The starting design is a nanobody that rests its CDR2 and CDR3 loops against a largely helical, hydrophobic face of an HTH lysR-type domain-containing protein from Limosilactobacillus reuteri. All structures here are predicted, and every outcome is computed from them rather than measured.

Target: MKEVTKMNLSQLKYFTEVVKTMNMTKAATKLHVAQPSISRSIRELENELGVSLFIRQGKKLILTAQGNYFLR

Starting design: QVQLQESGGGLVQPGGSLRLSCAASGFTIEAYVAGWFRQAPGKEREFVAASISLLDRTNYADSVKGRFTISTDNAKNTVYLQMNSLNSGDTAVYYCAAKGFFSRGIRNPAAYQYWGQGTQVTVSS

This is the structural model for those sequences.
């Protein structure tokens, strides 16, 4: 029996900090990690889920409808 | 081995208070959405409250808002439900539950993978 893919706590902390700041650079600063590490972790998470969690609208980062659905 | 264990239920007079506890083992509750549900005899299981501790967000059913407070002590891997101003409509078995962060809907019991056995809360008539 295959287990459902478990999200590790670091992936979730990266995701949730981006949700709180809506800015990958600010999230990286708060978490004391490199911004590419957060961006890569978000991309891997999106690939695992098969949906986009964030999109850019102009210069702003926006949580998608799918991203909001998981949080409501 | 994953377990959720509720405690703190009992008999209370109308207007009284109870605090329910839910100890999690075999997983880290912080990485999940923690929820409380309740079920009265002859009724469907209904949503009471949920906490997304990584986002500092809480969600309450309208019927309990202002009277109940969900909280999480991540160091103790434990979830609490403080219930104040209890009335007869609050009589039910209360269940603690945990939902994967990216499963469906916070209020939907089908979204929750882990469940406790429940603790009875009875508000005397």
């Amino acid at each position: 029996m295959k287990e459902v893919t478990k999200m590790n706590l670091s992936q979730l902390k990266y995701f949730t900090e981006v949700v709180k700041t809506m800015n990958m650079t600010k999230a990286a600063t708060k978490l004391h990690v490199a911004q590419p590490s957060i961006s890569r972790s978000i991309r891997e998470l999106e690939n695992e889920l098969g949906v986009s969690l964030f999109i850019r609208q102009g210069k702003k980062l926006i949580l998608t409808a799918q991203g909001n659905y998981f949080l409501r | 081995q994953v377990q959720l264990q509720e405690s703190g239920g009992g008999l209370v007079q109308p207007g009284g208070s109870l605090r329910l506890s839910c100890a999690a083992s075999g997983f880290t509750i912080e990485a999940y959405v923690a929820g409380w549900f309740r079920q009265a005899p002859g009724k469907e299981r209904e949503f009471v409250a949920a906490s997304i501790s990584l986002l500092d967000r809480t969600n309450y059913a309208d019927s309990v808002k202002g009277r109940f407070t969900i909280s999480t002590d991540n160091a103790k891997n434990t979830v609490y439900l403080q219930m104040n101003s209890l009335n007869s409509g609050d009589t039910a078995v209360y269940y603690c539950a945990a939902k994967g962060f990216f499963s469906r809907g916070i209020r939907n019991p089908a979204a929750y993978q882990y469940w406790g056995q429940g603790t009875q809360v009875t508000v005397s008539s």

Numbering is sequential along each chain, not by an antibody scheme. In CDR2, I52 meets target L71, L54 and L55 cover a helical stretch from target L12 to V19, and D56 forms a salt bridge with target K20. In CDR3, F101 lies against target L12, F15, T16 and L71, while F102 reaches target M7, L12, F15, L45, L49, L53 and F70. R104 and I106 sit by the target's C-terminal end. Each mutant is compared with the template, the best design so far.

I106T is predicted to be harmless. The CDR3 isoleucine lies against target L71 and R72, with a backbone hydrogen bond to R72, whereas threonine holds no lasting contact. I52 also leaves target L71, while binder E30 gains target L9. These contacts seem dispensable or offset, and the template stays.

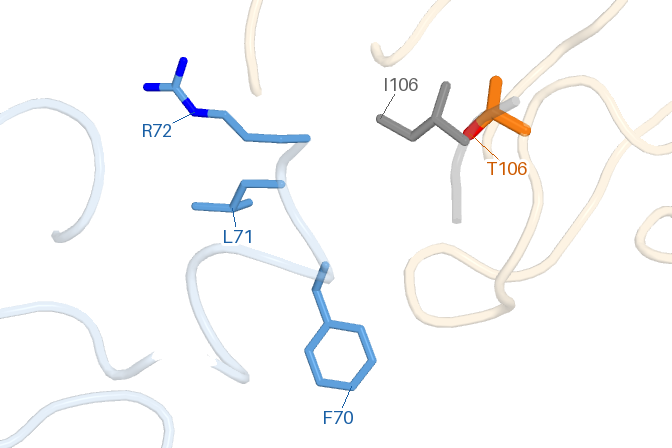
I106T beside target F70, L71 and R72, with the old side chain gray, the new one orange and the target's residues blue. Dashes in these pictures mark polar contacts in a single prediction; the discussion ignores those that don't recur across predictions.

S103A leaves predicted affinity about level and is not adopted. Serine only grazes target F70 and alanine only grazes target M1, so this CDR3 hydroxyl appears to contribute little.

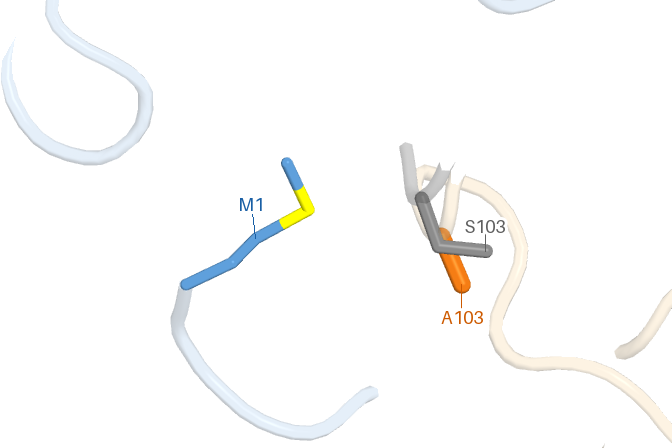
S103A with target M1.

With Q113A, the modelled interface is essentially unchanged, as is the template. Neither side chain at this CDR3 position stays in contact with the target.

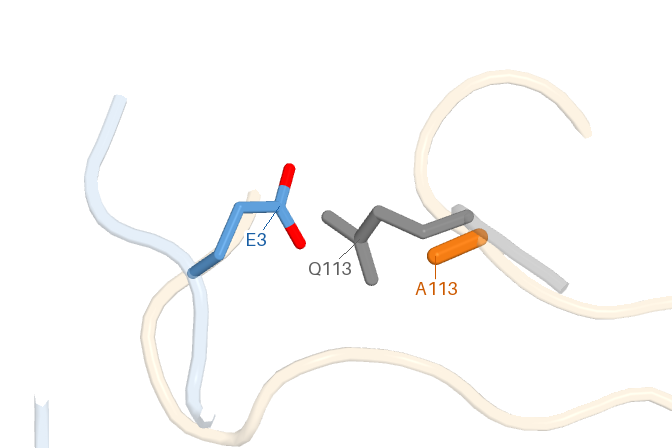
Q113A with target E3.

L54F with R57L underperforms badly in silico. In CDR2, L54 originally fits against target L12, K13 and T16 and hydrogen-bonds through its backbone to K20, while R57 brushes target V19 and L71. The mutant cannot be placed reliably. A rigid ring may crowd the helix, but the two mutations cannot be separated.

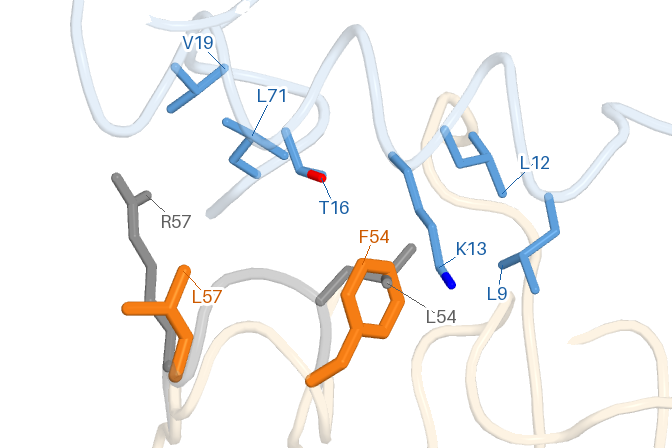
L54F and R57L, laid onto the template's pose, with target L9, L12, K13, T16, V19 and L71.

R104P with I106R is expected to enhance affinity. Proline keeps the contact with target Y69 and may stiffen CDR3. R106 lies along target R72 and hydrogen-bonds to the backbone of target L71 and R72, replacing isoleucine's nonpolar contact with L71. Binder E30 gains target L9, and I52 loses L71. Either mutation could be responsible, and both enter the template.

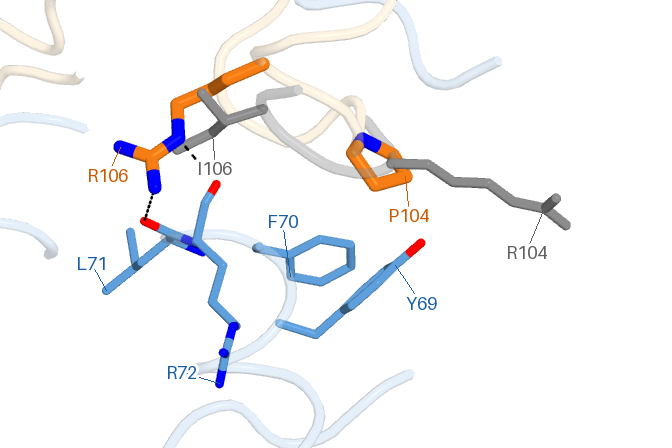
R104P and I106R with target Y69, F70, L71 and R72.

Under L55A with F102W, the modelled interface deteriorates sharply. Alanine keeps target T16 but cannot reach V19. Tryptophan retains most of phenylalanine's hydrophobic neighbours, trading target M7 for V4. Binder I52 and R57 pick up target L71, and E30 loses L9. Thinner coverage of the helix, an oversized ring or both could explain the drop.

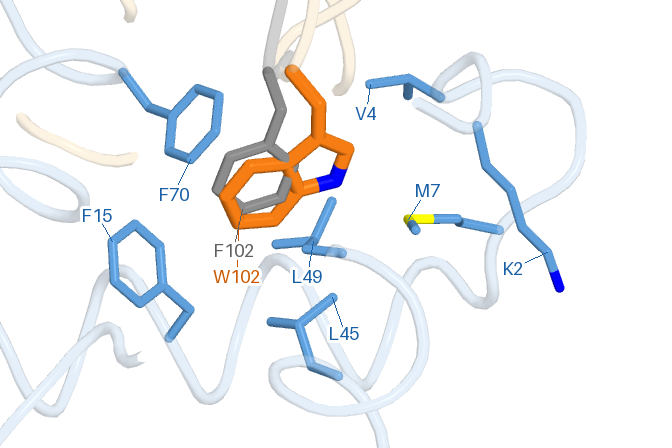
F102W with target K2, V4, M7, F15, L45, L49 and F70.

Predicted affinity decreases with F102G and P104N. Glycine gives up the ring's whole hydrophobic cluster, making only a backbone hydrogen bond to target F70, and asparagine leaves target Y69 to skim R72. The pose moves: F101 exchanges target F15 and T16 for F70, and binder K99 takes over from R106 in bonding to the backbone of target R72. The new polar contacts apparently cannot replace the lost nonpolar surface.

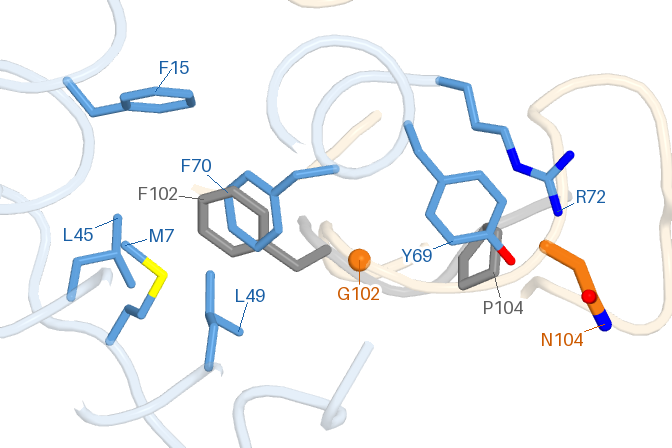
F102G and P104N with target M7, F15, L45, L49, Y69, F70 and R72.

P104K is predicted to be harmful. Lysine touches target Y69 just as proline does, so the contacts do not explain the result. Proline's restraint on the loop is a plausible advantage.

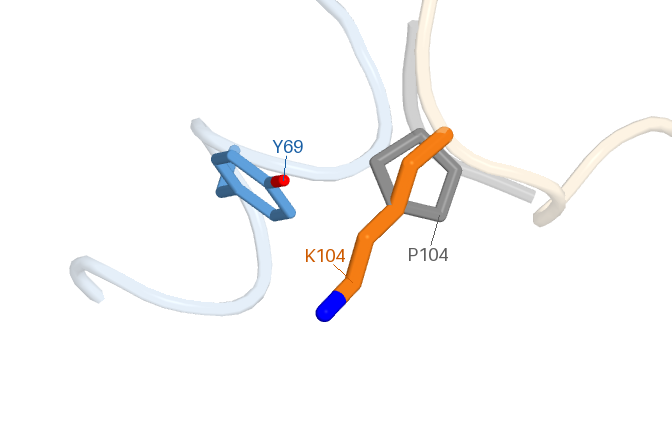
P104K with target Y69.

F101P with R106Y is expected to reduce affinity severely, and no trustworthy pose emerges. The pair removes both the ring that spans target L12, F15, T16 and L71 and the arginine that bonds to the target's terminal backbone. Proline may also distort CDR3 here, though neither mutation is tested alone.

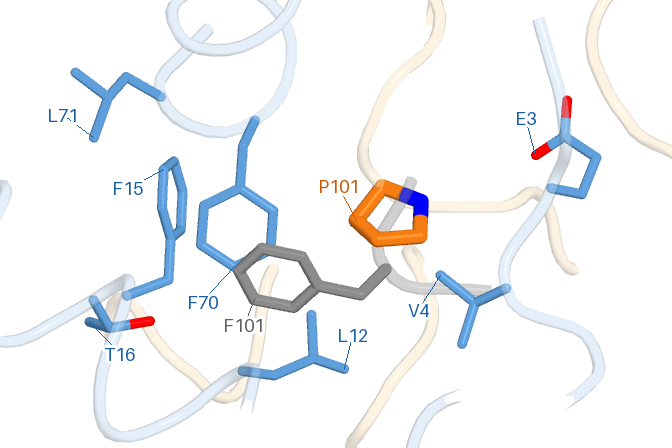
F101P with target E3, V4, L12, F15, T16, F70 and L71.

A31F with F102W underperforms the template in silico. In CDR1, alanine only grazes target L9 and L12, while phenylalanine settles against L9 and K13. However, W102 misses target L49, E30 loses target L9, and L54 loses both target K13 and its hydrogen bond to K20. The added bulk may unseat neighbouring residues. Both F102W mutants fare poorly, but each carries a second mutation.

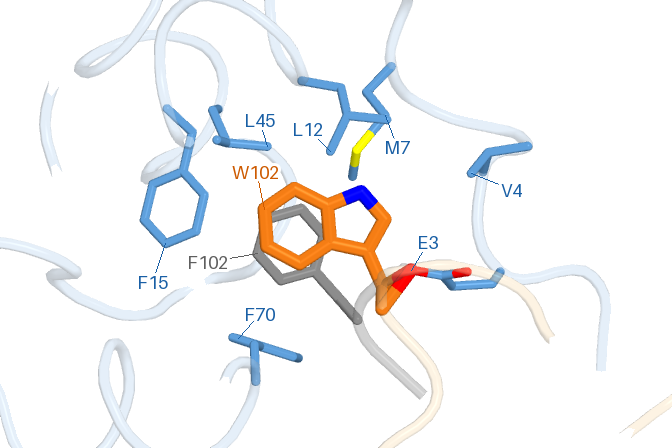
F102W with target E3, V4, M7, L12, F15, L45 and F70.

The modelled interface improves with A31M and Q113I. Methionine extends to target N8, L9 and L12, and its flexible, nonpolar chain plausibly fills space that alanine leaves open. I113, like glutamine, stays clear of the target. The contacts point to M31, without isolating it, and both mutations are carried forward.

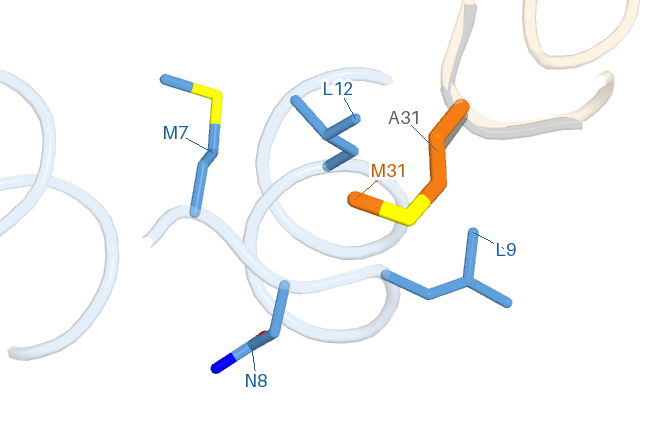
A31M with target M7, N8, L9 and L12.

M31A with P104R, which restores two starting residues, is expected to reduce affinity. Alanine falls back to light contact with target L9 and L12. Arginine keeps target Y69 and adds a hydrogen bond to it, and binder R57 bonds to the backbone of target L71. These bonds seem not to make up for losing methionine's reach, proline's rigidity or both.

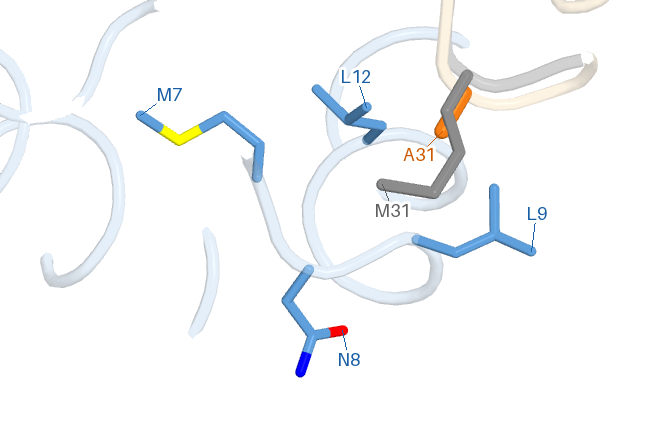
M31A with target M7, N8, L9 and L12.

With F101I and R106M, predicted affinity decreases steeply. Isoleucine keeps target L12 but loses F15, T16 and L71, whereas methionine lies against target R72 much as arginine does in this template. That suggests the missing aromatic ring is the larger problem, although the lost charge may also matter.

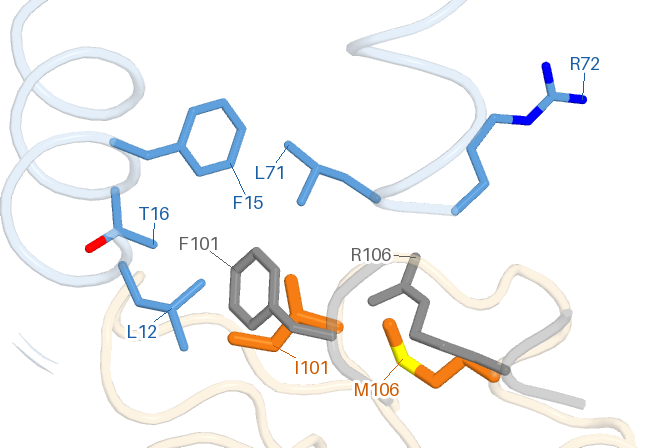
F101I and R106M with target L12, F15, T16, L71 and R72.

L54M underperforms in silico. Methionine preserves leucine's contacts with target L12, K13 and T16 and the backbone bond to K20. Elsewhere I52 gains target L71 and F102 gains target L53, while E30 loses target L9. These shifts offer no clear explanation, but leucine's branched shape may fit the helix more closely.

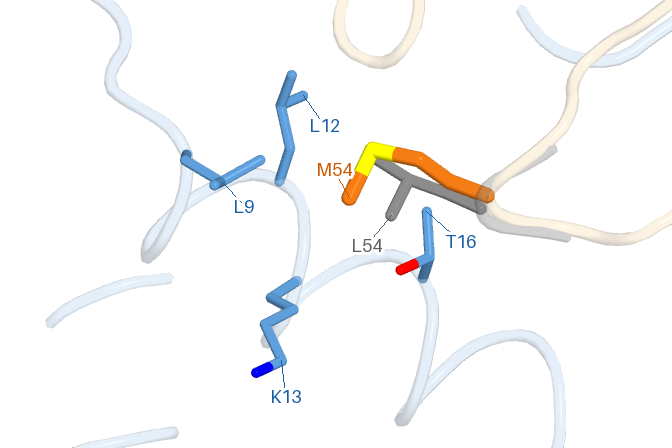
L54M with target L9, L12, K13 and T16.

L54A is predicted to be very harmful. Alanine retains only target L12, losing K13, T16 and the hydrogen bond to K20, and F102 also slips off target L12. Leucine thus appears to help seat both loops.

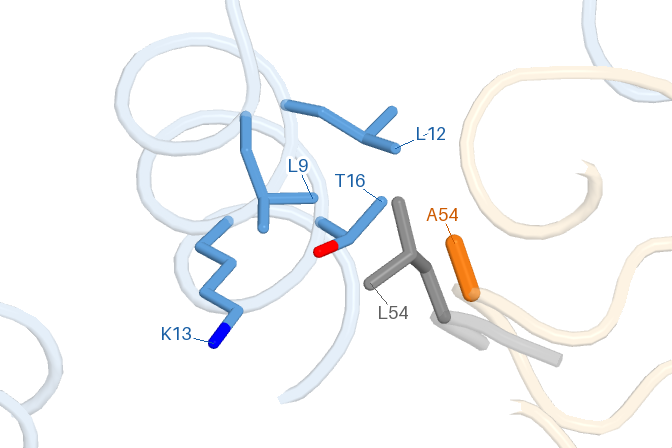
L54A with target L9, L12, K13 and T16.

I52N outperforms the template in silico and is kept. The CDR2 isoleucine only brushes target L71 here, and asparagine makes no persistent contact. Direct contacts do not account for the gain, which might reflect a change in loop shape or solvent exposure.

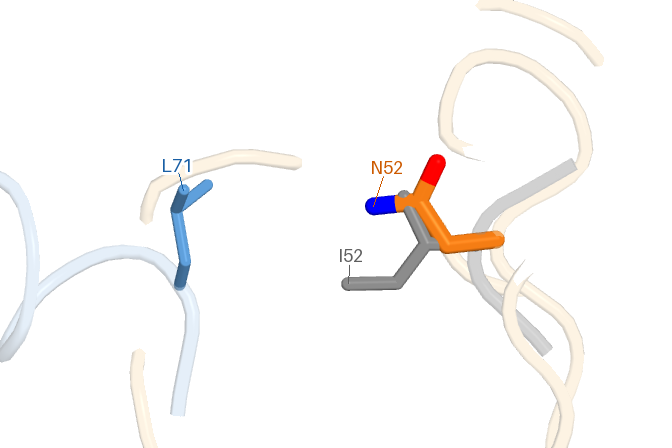
I52N with target L71.

The best design overall carries A31M, I52N, R104P, I106R and Q113I. It far outperforms the start in silico, and its interface is predicted with confidence.

Final design: QVQLQESGGGLVQPGGSLRLSCAASGFTIEMYVAGWFRQAPGKEREFVAASNSLLDRTNYADSVKGRFTISTDNAKNTVYLQMNSLNSGDTAVYYCAAKGFFSPGRRNPAAYIYWGQGTQVTVSS

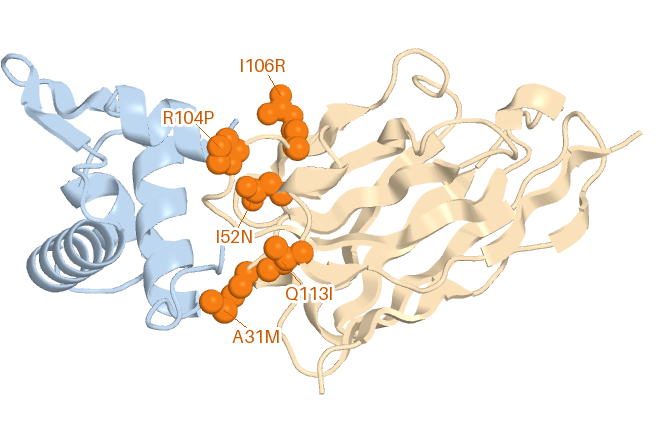
The whole final complex, with the target pale blue, the binder pale orange and the side chains that differ from the start as orange spheres.

Against this target, the predictions favor close hydrophobic coverage of the surface around target L12, F15 and T16. The clearest preference is leucine at binder position 54, over both methionine and alanine. Paired mutations also support leucine at 55 and phenylalanine at 101 and 102. At the edges, the favored design has a flexible nonpolar methionine at 31, proline at 104 against target Y69, and a polar asparagine at 52. It keeps E30 against target L9 and the untested D56 salt bridge to target K20. R106 is retained, but the final hydrogen bond to target R72 comes from the backbone of G105. Positions 103 and 113 tolerate alanine. The predictions argue against shrinking or enlarging the central hydrophobic side chains, replacing P104 with a long charged residue, or counting on extra hydrogen bonds to offset lost hydrophobic contact.